User: The target is a type II toxin-antitoxin system HigB family toxin from unclassified Caldilineaceae: MDLINEPIIDRAKRKHADARDWLTNWCHEVRSSSWENPDAVRNLFPRASILPDNRVVFRVKGNRYRLIVHIDYRKGIVVAVFFGTHAEYDEFNAREA

The starting binder is a nanobody, numbered sequentially along its chain: QVQLVESGGGLVQAGGSLRLSCAASGIIFITYSMAWYRQDPGKQRALVARITYLGKTTYDDSVKGRFTISRDNAKNTVHLQMNSLKPEDTAVYYCNARDVFELKDYWGQGTQVTVSS

Folding the sequences together gives this model.
């Protein structure tokens, strides 16, 4: 997949040192994967939440963080939308959903 | 460089309709909430309508049922369909883009809407 809006990931690595290695590996998995559908994502990340409108929520460091992406499966594009603590994610959902 | 370019403003008679458009460039559009604000002389900009990156819409009470906000993620545009226009709808209308992660706002230059009686 082609990873877009990577500055969100880079900022998250700087702000949350305990998530850095997970995010680095996640970026590697995205770039080395060809996800044709949501099932392909769940095969690598079984705890990922598949949401409407081609959105996926990854759980980072158990329940500590959430990473939201938008996936265009047809174009092979993953767009980073949001990274934050569980509490920040709840506020984001209340605001945006 | 972020640019928001409004169009579709102008002069219309009361009861008429206008469709405002805002073309966005220099942003990853699907990661932005979009909004229309209005500004009256001597006042702060006031929210008219917002559409979140997930498509949730919010309207000022004065425009509910008359205005419809929509977005086209393929064309990087947001629209405001303004129906049943009233003279009090006369204002400069601004396109706003807010990054859903950093909560940073970007603004267009504005488009004049004038509703005559």
């Amino acid at each position: 997949m082609d990873l877009i809006n990577e500055p969100i990931i880079d900022r998250a690595k700087r702000k949350h040192a305990d998530a850095r290695d997970w995010l680095t590996n996640w970026c590697h998995e995205v770039r080395s994967s060809s996800w044709e559908n949501p099932d392909a994502v769940r095969n690598l990340f079984p705890r990922a939440s598949i949401l409407p409108d081609n959105r996926v929520v990854f759980r980072v460091k158990g329940n500590r963080y959430r990473l939201i992406v938008h996936i265009d499966y047809r174009k092979g594009i993953v767009v980073a939308v949001f990274f934050g603590t569980h509490a920040e994610y709840d506020e984001f959902n209340a605001r945006e959903a | 460089q972020v640019q928001l370019v409004e169009s579709g403003g102008g002069l219309v008679q009361a009861g008429g309709s206008l469709r405002l458009s805002c073309a966005a460039s220099g942003i990853i559009f699907i990661t932005y909430s979009m909004a229309w604000y209005r500004q009256d002389p001597g006042k702060q900009r006031a929210l008219v309508a917002r559409i979140t990156y997930l498509g949730k819409t919010t309207y000022d009470d004065s425009v509910k049922g008359r205005f419809t906000i929509s977005r086209d993620n393929a064309k990087n545009t947001v629209h405001l369909q303004m129906n049943s226009l009233k003279p009090e709808d006369t204002a400069v209308y601004y396109c706003n883009a807010r990054d859903v992660f950093e909560l940073k706002d970007y603004w267009g230059q504005g488009t004049q809407v004038t509703v005559s009686s």

Advisor: All structures and binding changes here are what a computational model predicts, not experimental observations.

User: How do glutamine in place of the binder's Leu54 and aspartate in place of Phe101 affect complex formation?

Advisor: It is predicted to be strongly disfavoured, and the variant has no reliable docked position. In the parent, Leu54 rests against the target's Arg55 and Ala97, and Phe101 against its Ile8, Arg11, Phe82 and Phe83. Bringing an acid to that largely oily patch may be costly, though either substitution could be responsible.

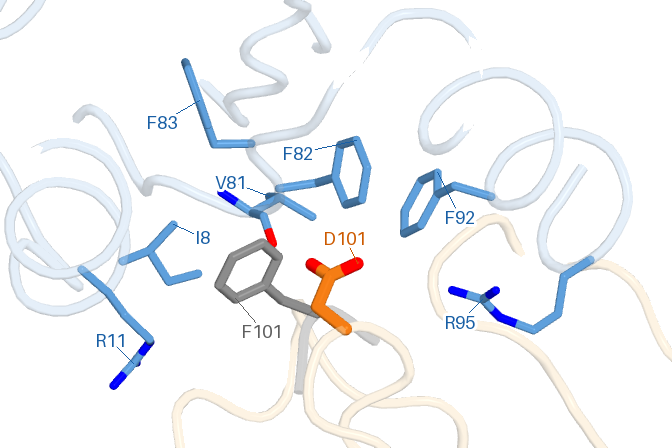
Aspartate in place of Phe101, laid onto the parent's pose near the target's Ile8, Arg11, Phe82 and Phe83, with the old side chain gray, the new orange and target residues blue. In every panel, a dashed line is a polar contact in that particular model; the text counts only contacts that most of the models share.

User: Characterise the binding outcome of phenylalanine in place of Ile28 with glycine in place of Thr52.

Advisor: Severely impaired binding is predicted, with no trustworthy pose. Ile28, in CDR1, lies against the target's Ile4 and Asn5, where a ring may fit poorly. Thr52, in CDR2, touches the target's Glu96 and hydrogen-bonds to its backbone, and glycine has no side chain to offer there.

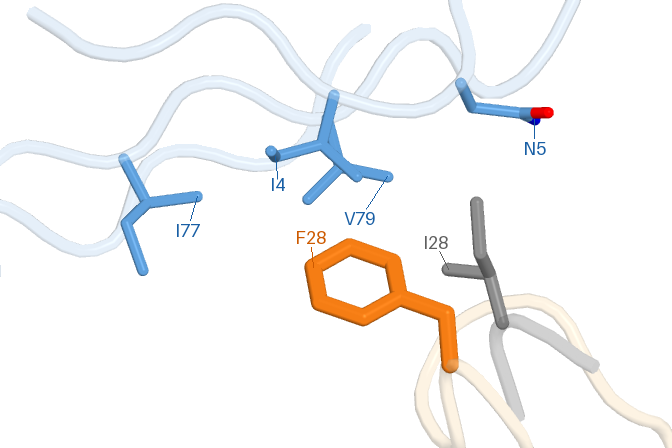
Phenylalanine in place of Ile28, near the target's Ile4 and Asn5.

User: With asparagine in place of Thr52 and aspartate in place of Phe101, would binding suffer?

Advisor: Yes, it is predicted to suffer badly, and the model cannot place the binder with confidence. Asparagine can form hydrogen bonds, but may not match threonine's geometry at the target's Glu96. Aspartate again replaces a hydrophobic CDR3 contact with a charge, so the causes remain entangled.

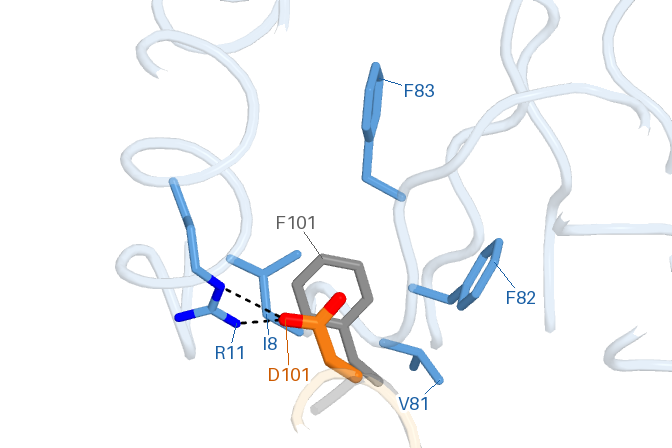
Aspartate in place of Phe101, near the target's Ile8, Arg11, Phe82 and Phe83.

User: Is the variant with leucine in place of Ile30 and isoleucine in place of Tyr53 better than the parent, worse or the same?

Advisor: Worse, by prediction, and its pose is uncertain. Ile30 sits on the target's strand residues His70 and Val79, while Tyr53 spans its Val81, Phe92 and Glu96. Both replacements are hydrophobic, which suggests that shape and reach matter at one or both positions.

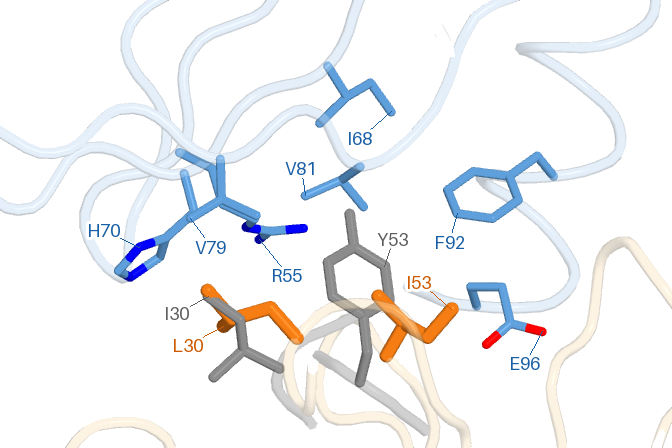
Leucine in place of Ile30 and isoleucine in place of Tyr53, near the target's His70, Val79, Val81, Phe92 and Glu96.

User: Would you expect lysine in place of Ile28 and valine in place of Thr52 to destabilise the complex?

Advisor: Yes, it is likely to be greatly destabilised, and no dependable pose emerges. Lysine brings a charge to the contact with the target's Ile4 and Asn5. Valine keeps threonine's shape but lacks a hydroxyl to bond with the backbone of the target's Glu96. Either could explain the loss.

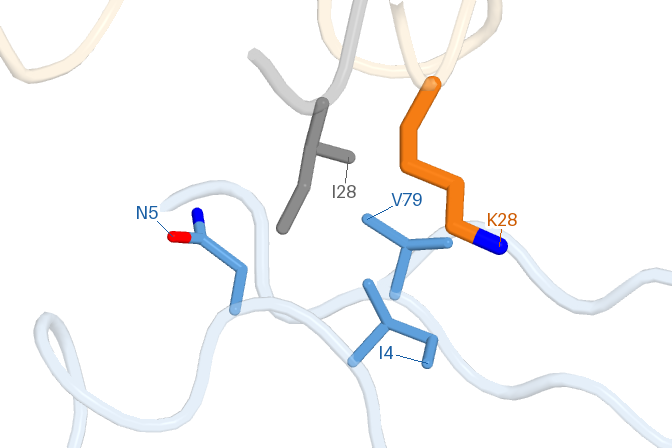
Lysine in place of Ile28, near the target's Ile4 and Asn5.

User: Is binding lost with valine in place of both Ile28 and Ile30?

Advisor: Yes, predicted binding declines, and the docking is uncertain. Each side chain loses just one carbon, so CDR1 may need isoleucine's full length to reach the target's Ile4 and Asn5, its His70 and Val79, or both.

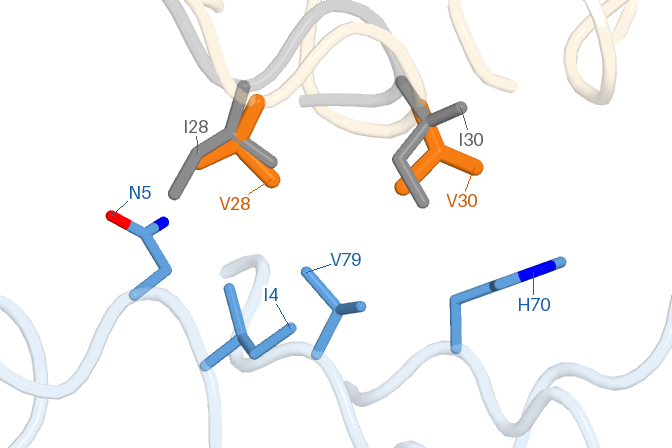
Valine in place of Ile28 and Ile30, near the target's Ile4, Asn5, His70 and Val79.

User: Predict the effect of arginine in place of Tyr53 on complex formation.

Advisor: It is predicted to be strongly disfavoured, with no settled pose. This lone substitution shows that the position matters. Tyrosine's broad ring probably suits the target's hydrophobic Val81 and Phe92 better than a flexible, charged chain does, and the target's nearby Arg55 might also repel arginine.

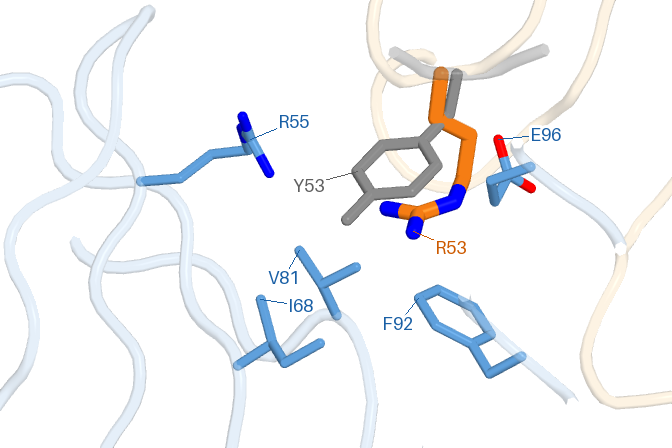
Arginine in place of Tyr53, near the target's Arg55, Val81, Phe92 and Glu96.

User: What is the binding outcome of glutamate in place of Asp99?

Advisor: Improved binding is predicted, and this variant becomes the parent. Asp99, in CDR3, has no consistent contact with the target, whereas the longer glutamate just grazes the target's Asn5. Extra reach may help, but so faint a contact hardly explains the gain.

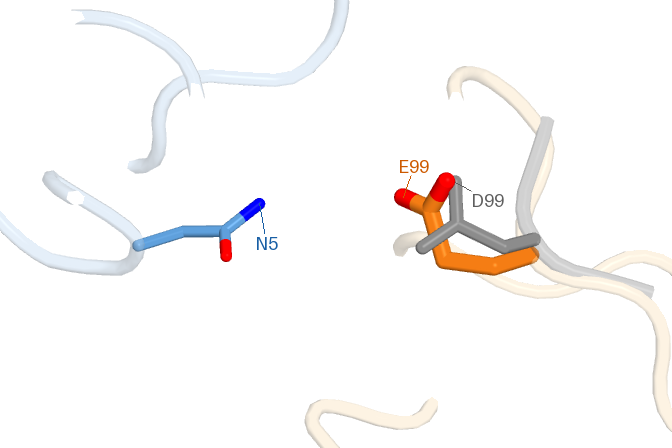
Glutamate in place of Asp99, near the target's Asn5.

User: Would binding suffer with lysine in place of Ser33 and glutamine in place of Glu99?

Advisor: Yes, a large loss is predicted, and the binder's placement is unreliable. The small Ser33 hydrogen-bonds to the target's Glu96, and lysine may crowd that site despite its complementary charge. Glutamine also removes the charge at position 99, beside the target's Asn5, so the blame cannot be assigned.

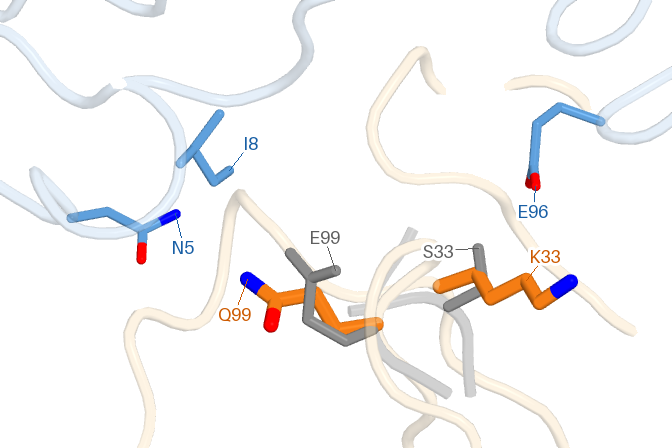
Lysine in place of Ser33 and glutamine in place of Glu99, near the target's Glu96 and Asn5.

User: How does tyrosine in place of Ile30, with glycine in place of Glu102, compare with the parent?

Advisor: It is predicted to be much worse, without a credible pose. Tyrosine may be too bulky where Ile30 meets the target's His70 and Val79. Glycine gives up Glu102's packing and salt bridge with the target's Arg11, and could also loosen CDR3.

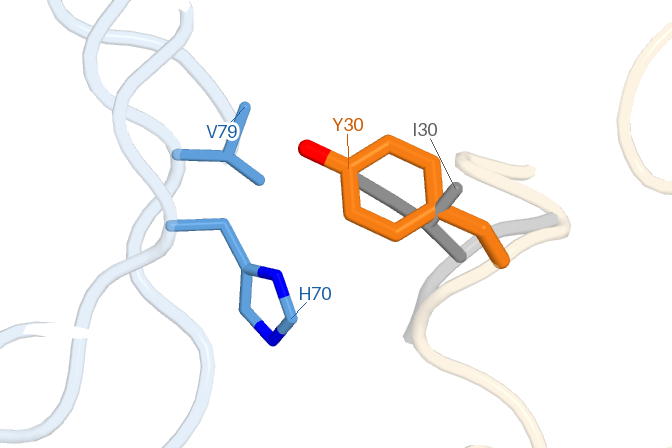
Tyrosine in place of Ile30, near the target's His70 and Val79.

User: Would threonine in place of Leu54 and arginine in place of Lys104 destabilise the complex?

Advisor: No, the complex is likely stabilised, and both substitutions pass into the new parent. Thr54 keeps leucine's contact with the target's Arg55, loses the one with Ala97 and adds a hydrogen bond to the backbone of Glu96. The binder's Glu102 stops packing against the target's Arg11 but retains the salt bridge. Neither residue at position 104 contacts the target consistently, so the new hydrogen bond is a plausible, though unisolated, cause.

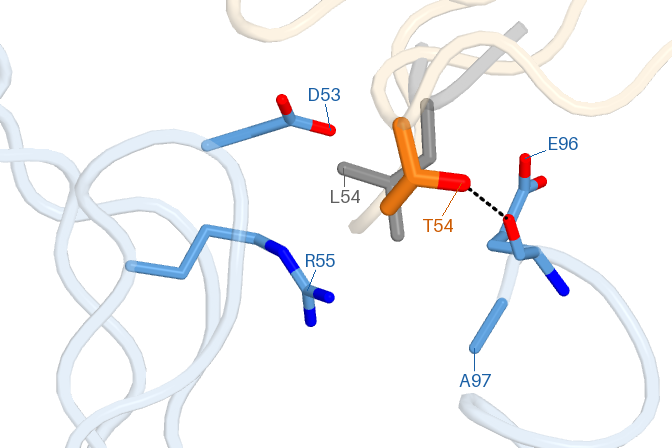
Threonine in place of Leu54, near the target's Arg55, Glu96 and Ala97.

User: Is binding lost with lysine in place of Ser33 and glutamine in place of Arg50?

Advisor: Yes, binding is predicted to decline. Lys33 forms a salt bridge with the target's Glu96, but Arg50's bridge to that residue disappears, and Gln50 makes no lasting contact. The binder's Thr54 gains contact with the target's Ala97, yet both Thr52 and Thr54 lose their hydrogen bonds to the Glu96 backbone. Moving the positive charge seems to disturb the surrounding network.

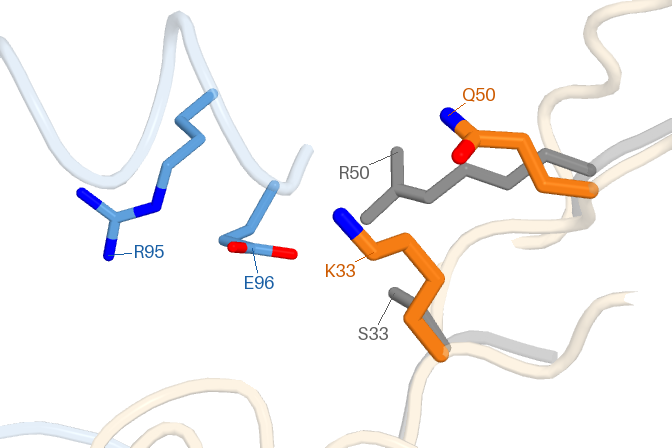
Lysine in place of Ser33 and glutamine in place of Arg50, near the target's Arg95 and Glu96.

User: What does valine in place of Phe101 do to complex formation?

Advisor: It is predicted to leave it about the same, so the parent stays. Phe101 lies against the target's Ile8, Phe82 and Phe83, while valine reaches only Phe82. The binder's Thr54 also picks up the target's Ala97. Despite its broad contact, the ring appears dispensable.

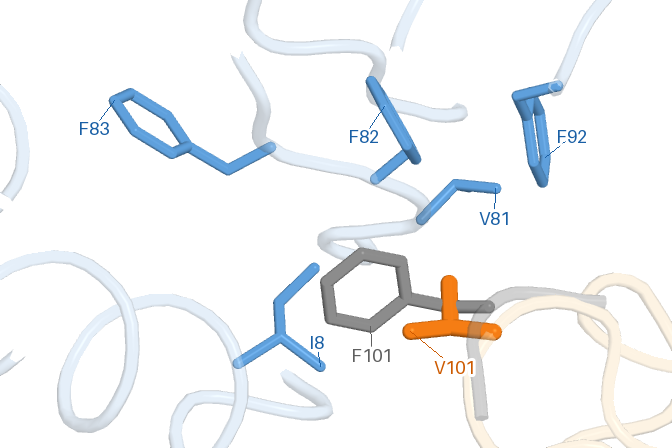
Valine in place of Phe101, near the target's Ile8, Phe82 and Phe83.

User: Characterise the outcome of arginine in place of Lys56 with asparagine in place of Phe101.

Advisor: Predicted binding improves, and both substitutions are carried forward. Lys56 only brushes the target's Ala97, whereas Arg56 rests against it and hydrogen-bonds to the backbones of Ala94, Arg95 and Ala97. Arginine's guanidinium group suits the carbonyls typically exposed at a helix end. Asn101 trades the ring's packing for a hydrogen bond to the backbone of the target's Val81.

Elsewhere, the binder's Glu102 gives up its salt bridge with the target's Arg11 and leans on Arg95. The binder's Leu103 now meets the target's Arg11, and Thr54 its Ala97. The new backbone bonds plausibly drive the gain, but neither substitution can take sole credit.

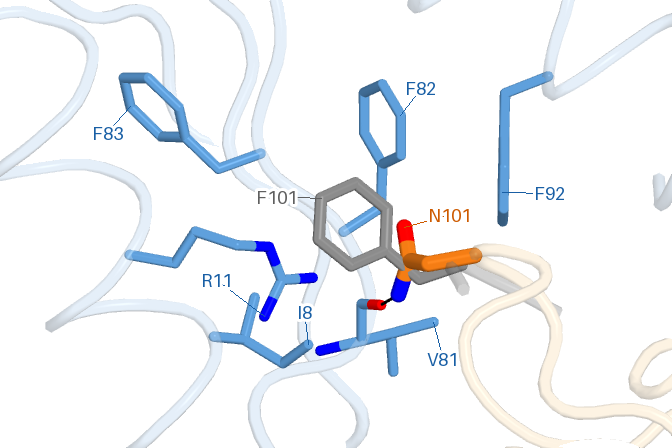
Asparagine in place of Phe101, near the target's Ile8, Val81, Phe82 and Phe83.

User: Would binding suffer with methionine in place of Thr31 and glutamate in place of Asn101?

Advisor: Yes, it is expected to suffer heavily, and no convincing pose remains. Thr31 skims the target's Asn5, Val79, Ala80 and Val81, perhaps leaving little room for methionine. Glutamate lacks asparagine's side-chain hydrogen-bond donor for the target's Val81 backbone and brings a charge to hydrophobic surroundings.

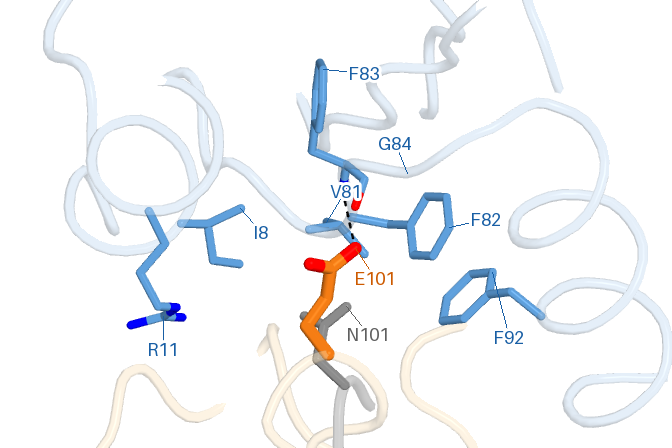
Glutamate in place of Asn101, near the target's Ile8, Arg11, Val81 and Phe82.

User: Is lysine in place of Arg56, with aspartate in place of Asn101, better, worse or the same?

Advisor: Far worse, according to the prediction. Lys56 loses arginine's backbone bonds and only lightly touches the target's Ala94, Glu96 and Ala97. Asp101 loses the bond to the target's Val81, instead lying against Ile8 and Phe82 and forming a salt bridge with Arg11. The binder's Glu102 also returns to bridge that arginine, while the contacts just gained by Thr54, Glu102 and Leu103 vanish. These salt bridges apparently cannot make up for the losses.

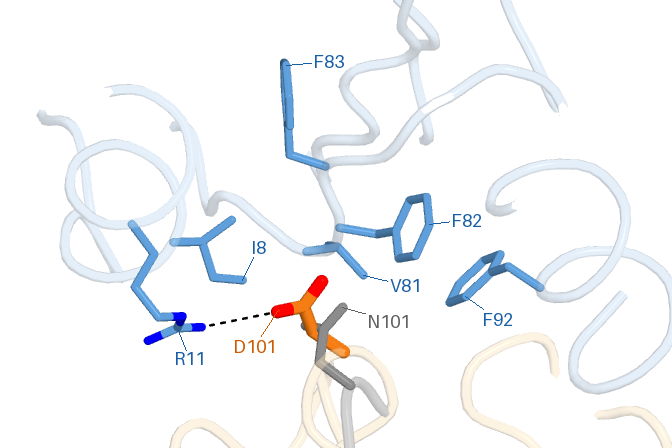
Aspartate in place of Asn101, near the target's Ile8, Arg11, Val81 and Phe82.

User: Would arginine in place of Ser33 and asparagine in place of Arg50 destabilise the complex?

Advisor: Yes, it is likely destabilised. Ser33's hydrogen bond and Arg50's salt bridge to the target's Glu96 both go, with Arg33 scarcely reaching it and Asn50 making no stable contact. The binder's Thr31 settles against the target's Val81, but Thr54 loses its bond to the target's Glu96 backbone, and Arg56 its bonds to the backbones of the target's Ala94 and Arg95. Where the positive charge sits seems to matter.

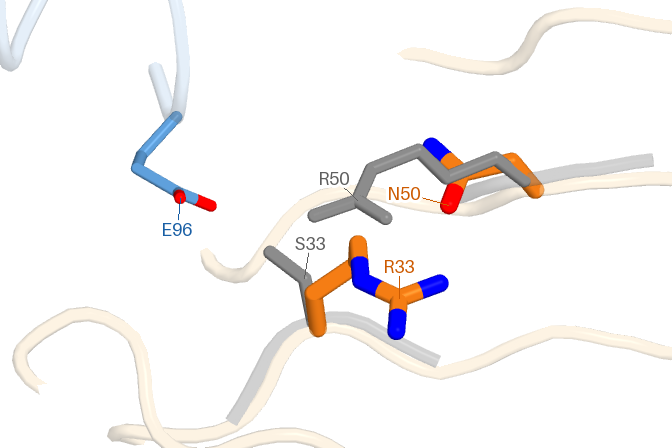
Arginine in place of Ser33 and asparagine in place of Arg50, near the target's Glu96.

User: Which design is best overall?

Advisor: The parent carrying Thr54, Arg56, Glu99, Asn101 and Arg104 has a confidently modelled interface and is predicted to bind far better than the starting design: QVQLVESGGGLVQAGGSLRLSCAASGIIFITYSMAWYRQDPGKQRALVARITYTGRTTYDDSVKGRFTISRDNAKNTVHLQMNSLKPEDTAVYYCNAREVNELRDYWGQGTQVTVSS

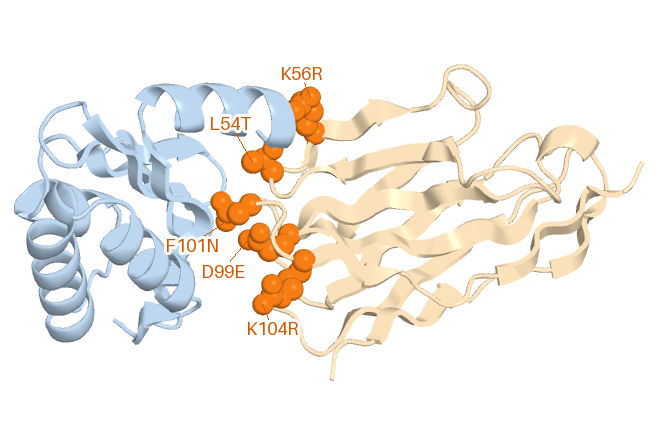
The whole final complex, with the target pale blue, the binder pale orange and side chains that differ from the start as orange spheres.

User: What does this target want from a binder?

Advisor: The predictions favour a polar network around the target's Ala94 to Ala97. The binder's Ser33 and Arg50 hold Glu96, threonines at 52 and 54 bond to its backbone, and Arg56 bonds to the neighbouring backbone. The binder's Val100 adds packing against the target's Phe92 and Glu96, and a backbone hydrogen bond to Arg95.

They also favour closely fitted packing from the binder's Ile28 on the target's Asn5, Ile30 on His70 and Val79, and Tyr53 on Val81 and Phe92. In CDR3, they prefer glutamate to aspartate at 99 and an uncharged residue at 101, where the best design's asparagine bonds to the target's Val81 backbone.

The clearest thing to avoid is arginine at binder position 53. Acids at 101, long basic side chains at 33, and replacing Ile28, Ile30, Arg50 or Thr52 also look unfavourable, though that evidence comes only from paired substitutions.